Q: What are the target and the starting binder?

A: The target is a CoA-binding protein from a Spirochaetota bacterium, possibly just one domain of it: MENLIRDYLIGKTFAVVGASRNPSKFGYQVFRNLLMRGKTVYPINPNIDEIDGIKVYKSIIEIPEVPFGAHFIVPPTVTEKVLEDVIKKGINYVWMQPGSESKRAIELCKNNGINVIYNRCILQIPV

The binder is a nanobody, numbered sequentially rather than by antibody convention: EVQLVESGGGTVQPGGSLRLSCEVSGTLFGVLRFGWDRQAPGKQRELVATIRPDGKTDYADSVKGRFAISRDKDKNTVYLEMNNLKPEDTAVYYCDVLRPLDRPGRYDLSWGQGTQVTVSS

Predicted complex (target, then binder):
Amino acid sequence: MENLIRDYLIGKTFAVVGASRNPSKFGYQVFRNLLMRGKTVYPINPNIDEIDGIKVYKSIIEIPEVPFGAHFIVPPTVTEKVLEDVIKKGINYVWMQPGSESKRAIELCKNNGINVIYNRCILQIPV
Amino acid sequence: EVQLVESGGGTVQPGGSLRLSCEVSGTLFGVLRFGWDRQAPGKQRELVATIRPDGKTDYADSVKGRFAISRDKDKNTVYLEMNNLKPEDTAVYYCDVLRPLDRPGRYDLSWGQGTQVTVSS
């Protein structure tokens, strides 16, 4: 797990699935954390158009490039559905924040050769 | 390049008030929003309030109704009015600015040196 986390944090481009406008929600905090790390960040949320003036994409498919990784802050059933888009897009790294994972979602990543991180909070790792 | 200098911090009793100021200078072209963060000892840095150039504001749940962010365009100064202060508000407060870079998904988030706010009984 620690080697996967290191490899993930070396990556430069990320989708953030479940990005939020609310500064108190993990979806905002993770989005901001990746910005503080100097990453290119594409927020994904079908229900909002922008966060802090930054364009929000409706889906991973709409991103204008293939991100290195996808970070999940959504309920497990949403994680499972959006992973279909992760596979189609060709994203090879996934991090499921605590509460976003399921056994089915983790197995789907493994069966498709996707490196998966779970049961770890990126906010507890120094920037 | 943008430079930010925070001031107005200090020690107050619970229930007290403070006004923080942030003088912003340098290249402000394309600024998306200004904000105030804070970091208490041993805690994660958290965003407290934001204000956009059009005046739209957002607040963390922990400070709603107690804090107010505002901006004076003529002085290029961002303020944080803090009322009904509590011991848990004790932190270093940072002013920040978010700007786009030359590509989609690329942004610059800059902040100042911070100003200490201590709320002690």

Q: Where do they meet?

A: The target offers a helical face bearing Tyr28, Arg32, Leu35 and Met36, a strand from Thr40 to Tyr42, and a loop containing Asp52, Gly53 and Ile54. Pro23, Ser24, Leu123 and Gln124 also belong to the site. The nanobody meets it with both CDR loops and framework. All structures and binding effects here are computed, not measured.

Q: What does swapping the binder's tyrosine 107 to lysine do to predicted affinity?

A: It reduces it. Tyr107, in CDR3, rests against the target's Leu35 and Ile54, and the lysine mutant finds no reliable pose. A flexible, charged chain is probably a poor substitute for a ring on this greasy patch.

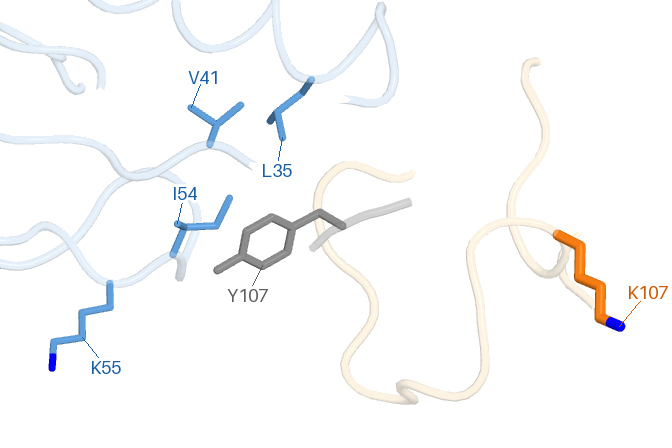
Tyrosine 107 to lysine, overlaid on the earlier pose near the target's Leu35, Val41 and Ile54, with the old side chain gray, the new one orange and target residues blue. In every panel, a dashed line is a polar contact in that particular model; the description keeps to bonds found in a majority of the models.

Q: Does arginine 33 to leucine, in CDR1, disrupt the modelled association?

A: No, it promotes it, and this mutant becomes the running best. Arg33 forms a salt bridge with the target's Asp52 but also sits near the target's positively charged Arg32. Leucine still packs against Asp52, and relief from that repulsion may outweigh the lost bridge. CDR3 contacts shift too, with the binder's Leu109 gaining the target's Leu35 and Met36.

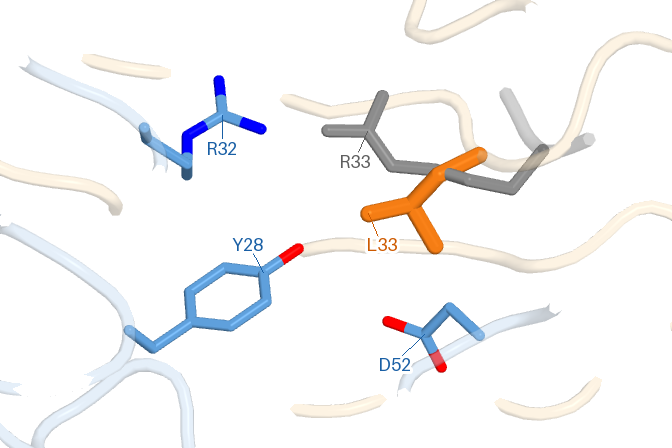
Arginine 33 to leucine, beside the target's Tyr28, Arg32 and Asp52.

Q: Up, down or flat: where does leucine 109 to alanine send predicted binding?

A: Sharply down. This CDR3 leucine lies across the target's Arg32, Leu35 and Met36, and with alanine there is no dependable pose. A methyl group is presumably too small to cover that helical surface.

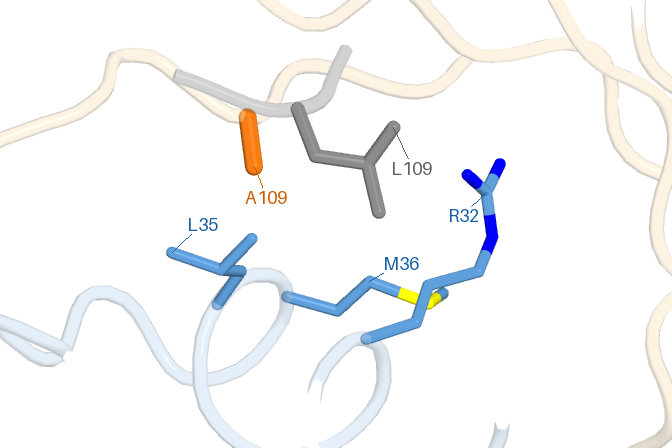
Leucine 109 to alanine, with the target's Arg32, Leu35 and Met36.

Q: Does changing the binder's leucine 32 to tyrosine weaken predicted binding?

A: Yes, greatly. Leu32, in CDR1, nestles against the target's Gly53 and Ile54. The tyrosine mutant cannot be placed with confidence, perhaps because a long, rigid ring does not fit so close to the loop.

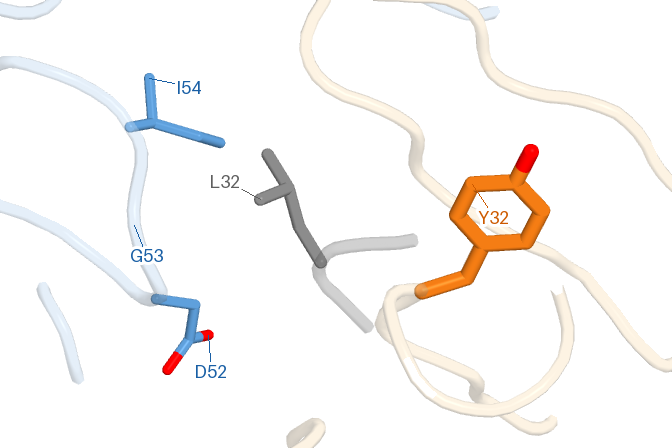
Leucine 32 to tyrosine, superimposed on the earlier pose by the target's Asp52, Gly53 and Ile54.

Q: If leucine 109 to proline were the only difference from the running best, would predicted binding stay the same?

A: No, it would fall steeply. Leucine's contacts with the target's helix give way to an uncertain pose. Proline has little reach and restricts the backbone, so it may both uncover the helix and distort CDR3.

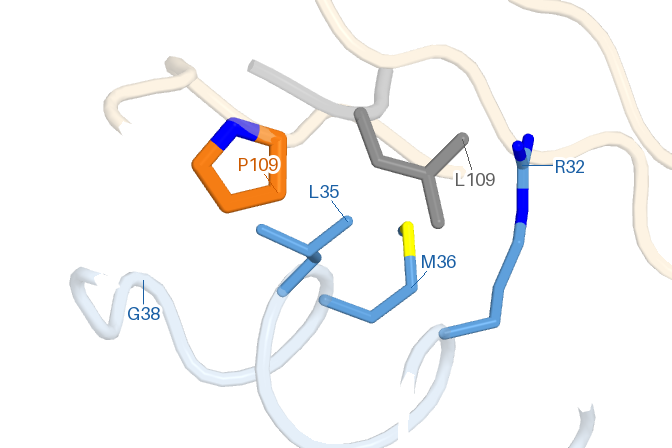
Leucine 109 to proline, near the target's Arg32, Leu35, Met36 and Gly38.

Q: How does the binder's leucine 32 to lysine affect computed affinity?

A: It lowers it. Where leucine packs on the target's Gly53 and Ile54, lysine only grazes Asp52 and Gly53. The nearby acid might seem a good partner, but no salt bridge appears, and the nonpolar contact with Ile54 is gone.

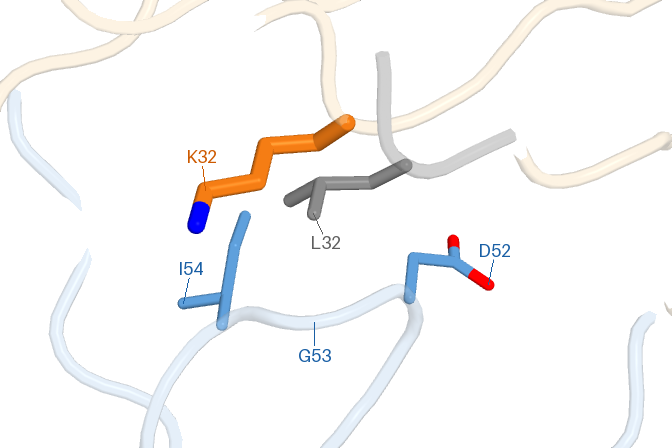
Leucine 32 to lysine, alongside the target's Asp52, Gly53 and Ile54.

Q: Is the modelled association disrupted by leucine 32 to asparagine?

A: Yes, it is weaker. Asparagine hydrogen-bonds to the backbone of the target's Asp52 and Gly53, but also gives up Ile54. Such bonds compete with water and apparently do not repay the lost packing.

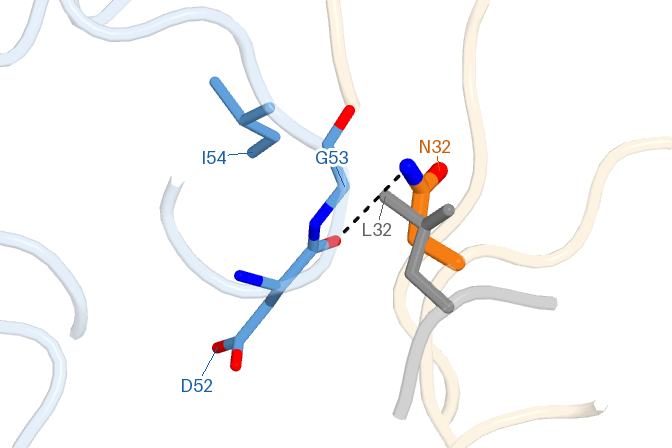
Leucine 32 to asparagine, facing the target's Asp52, Gly53 and Ile54.

Q: Is predicted binding up, down or flat with leucine 109 to tyrosine?

A: Flat, so the running best stands. Tyrosine keeps the packing on the target's Arg32, Leu35 and Met36 and adds a hydrogen bond to Arg32. In the framework, the binder's Gln44 gains contacts with the target's Leu123 and Gln124, while the binder's Trp111 loses Met36. The ring fits, but the gains and costs seem to cancel.

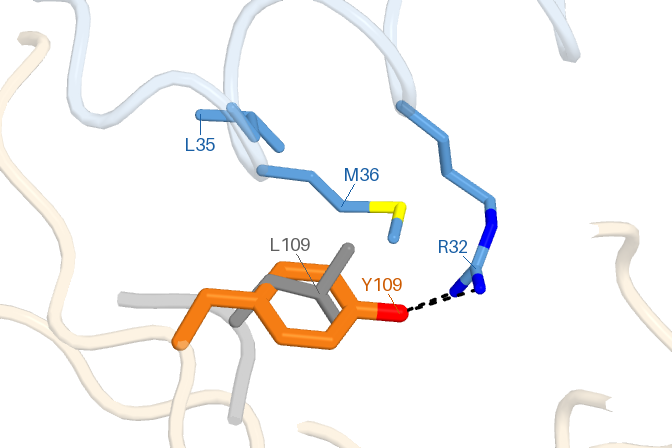
Leucine 109 to tyrosine, against the target's Arg32, Leu35 and Met36.

Q: Is leucine 109 to phenylalanine expected to weaken binding?

A: No, it is predicted to strengthen it, and the swap joins Leu33 in the running best. Phenylalanine covers the same target residues, plausibly more fully than leucine and without tyrosine's polar hydroxyl to accommodate. Among other shifts, the binder's Pro104 gains a backbone hydrogen bond to the target's Tyr42, while the binder's Leu98 leaves the target's Ile54.

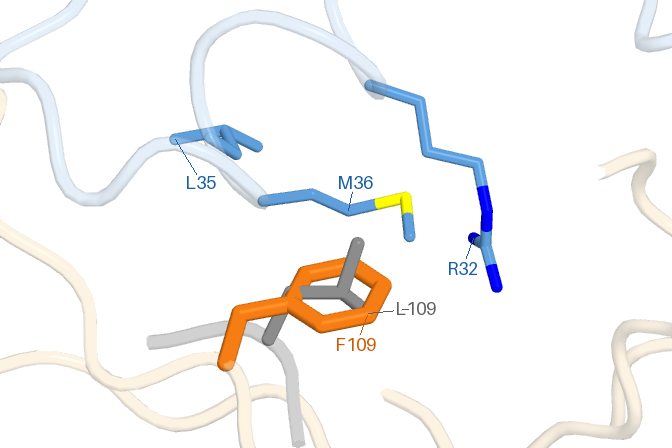
Leucine 109 to phenylalanine, against the target's Arg32, Leu35 and Met36.

Q: With glycine 105 to phenylalanine as the only change, would computed binding hold steady?

A: No, it would drop a long way. In the running best, this CDR3 glycine makes a backbone-to-backbone hydrogen bond with the target's Val41. The mutant has no trustworthy pose. A bulky side chain probably prevents such a close approach to the strand.

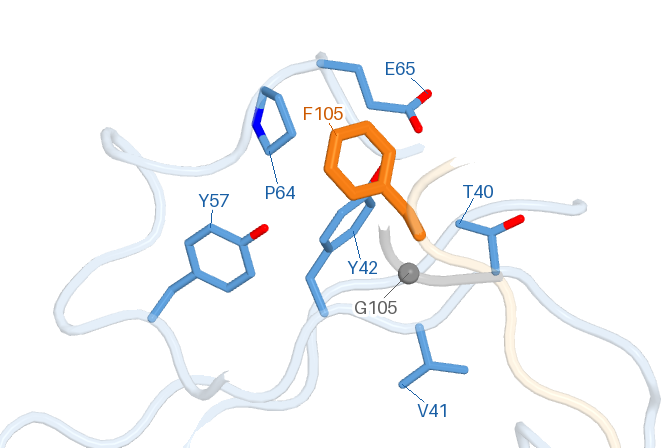
Glycine 105 to phenylalanine, laid over the earlier pose near the target's Thr40, Val41, Tyr42 and Tyr57.

Q: What happens to predicted affinity with leucine 33 to valine?

A: It falls. Valine still touches the target's Asp52, and the binder's Arg52 even gains a salt bridge with the target's Glu50, so the contacts do not explain the decline. The shorter side chain may simply fill the space less well.

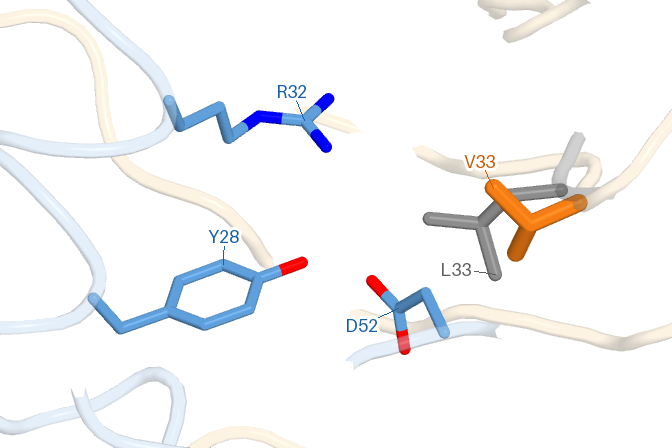
Leucine 33 to valine, beside the target's Tyr28, Arg32 and Asp52.

Q: Does tyrosine 107 to leucine disrupt association in the prediction?

A: Yes, severely. Tyrosine's packing on the target's Leu35 and Ile54 is replaced by no convincing pose. Leucine is nonpolar, so greasiness alone appears insufficient here.

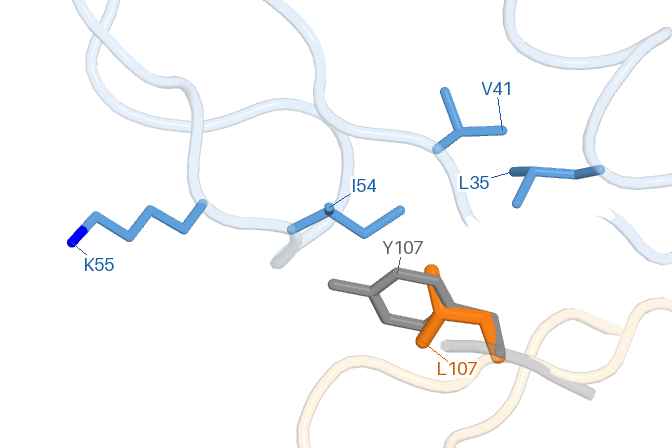
Tyrosine 107 to leucine, near the target's Leu35, Val41, Ile54 and Lys55.

Q: And tyrosine 107 to isoleucine: is modelled binding up, down or flat?

A: Far down. Isoleucine does keep contact with the target's Leu35 and Ile54, though the binder's Pro104 loses its hydrogen bond to the target's Tyr42. That hardly accounts for so large a drop. Taken with lysine and leucine, it suggests that tyrosine's size or flat shape matters.

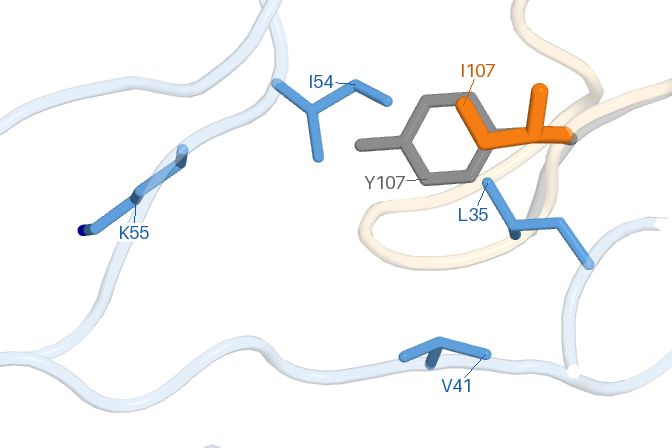
Tyrosine 107 to isoleucine, near the target's Leu35, Val41, Ile54 and Lys55.

Q: Does phenylalanine 109 to tryptophan weaken computed binding?

A: Yes, by a wide margin. Phenylalanine sits on the target's Arg32, Leu35 and Met36, whereas tryptophan leaves the complex without a settled pose. The space likely takes a single ring but not a fused pair.

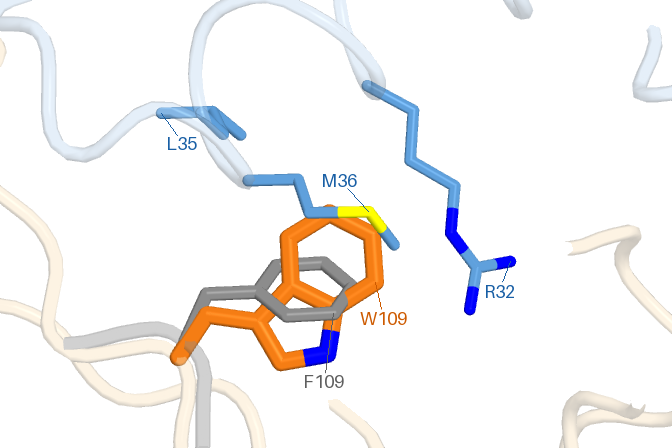
Phenylalanine 109 to tryptophan, with the target's Arg32, Leu35 and Met36.

Q: If only phenylalanine 29 to serine were changed, would predicted binding remain the same?

A: No, it would increase, and this mutant becomes the running best. Neither side chain at this CDR1 position touches the target consistently, so contacts offer no explanation. An indirect effect on the loop's shape is possible, but that is a guess.

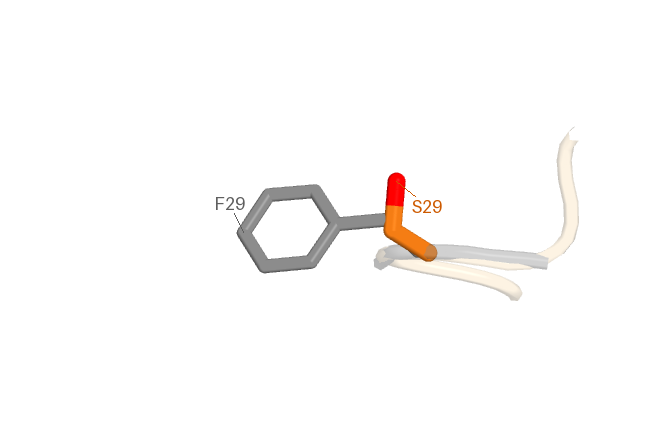
Phenylalanine 29 to serine, with no target residue near enough to draw.

Q: What does proline 100 to alanine do to expected affinity?

A: It leaves it about the same, and the swap is not kept. Neither residue makes lasting contact with the target, and CDR3 seems not to depend on proline's rigidity here.

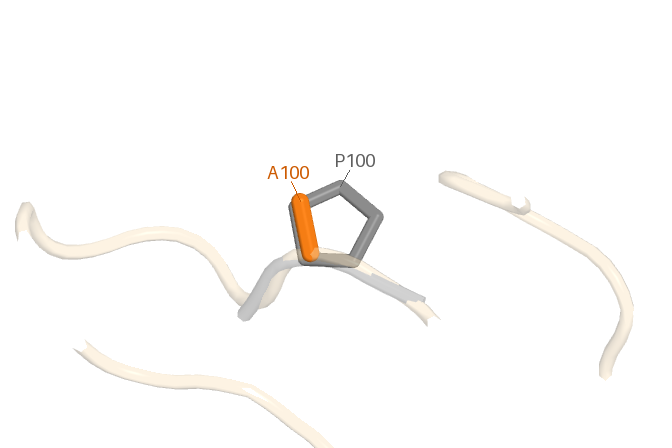
Proline 100 to alanine, with no target residue close enough to show.

Q: Does glycine 105 to threonine disrupt the predicted association?

A: Yes, it weakens it. Threonine packs on the target's Tyr42, and the binder's Arg106 gains a hydrogen bond to the target's Thr40, but the backbone bond to Val41 disappears. As with phenylalanine, a side chain here probably hinders pairing with the strand.

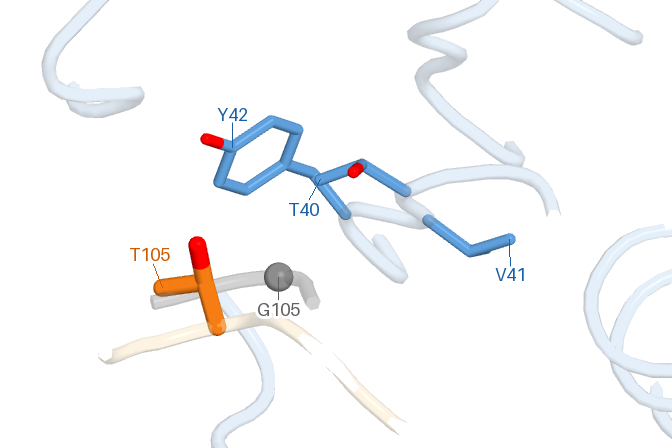
Glycine 105 to threonine, next to the target's Thr40, Val41 and Tyr42.

Q: Which design comes out best overall?

A: The one combining arginine 33 to leucine, leucine 109 to phenylalanine and phenylalanine 29 to serine. It is predicted to bind far better than the start, though its modelled interface is only moderately confident.

Its sequence is: EVQLVESGGGTVQPGGSLRLSCEVSGTLSGVLLFGWDRQAPGKQRELVATIRPDGKTDYADSVKGRFAISRDKDKNTVYLEMNNLKPEDTAVYYCDVLRPLDRPGRYDFSWGQGTQVTVSS

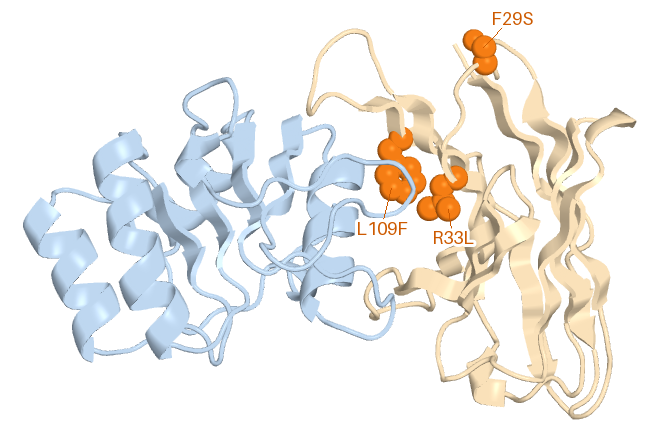
The whole final complex, with the target pale blue, the binder pale orange and side chains that differ from the start as orange spheres.

Q: So what does this target want from a binder?

A: The predictions favor closely fitted, mostly nonpolar packing. On the binder, that means phenylalanine at 109 over the target's Arg32, Leu35 and Met36, tyrosine at 107 on Leu35 and Ile54, and leucine at 32 against Ile54. They also favor leucine at 33 beside the target's Asp52, glycine at 105 for backbone pairing with Val41 and, for unclear reasons, serine at 29. The binder's Asp37 and Asp96 form salt bridges with the target's Arg32, though no mutant tests them.

The predictions argue against arginine or valine at 33, lysine or aliphatic replacements at 107, and polar or bulky residues at 32. They also disfavor a side chain at 105, and alanine, proline or tryptophan at 109. In these models, an extra hydrogen bond or salt bridge is no guarantee of improvement, and fit appears to count for more.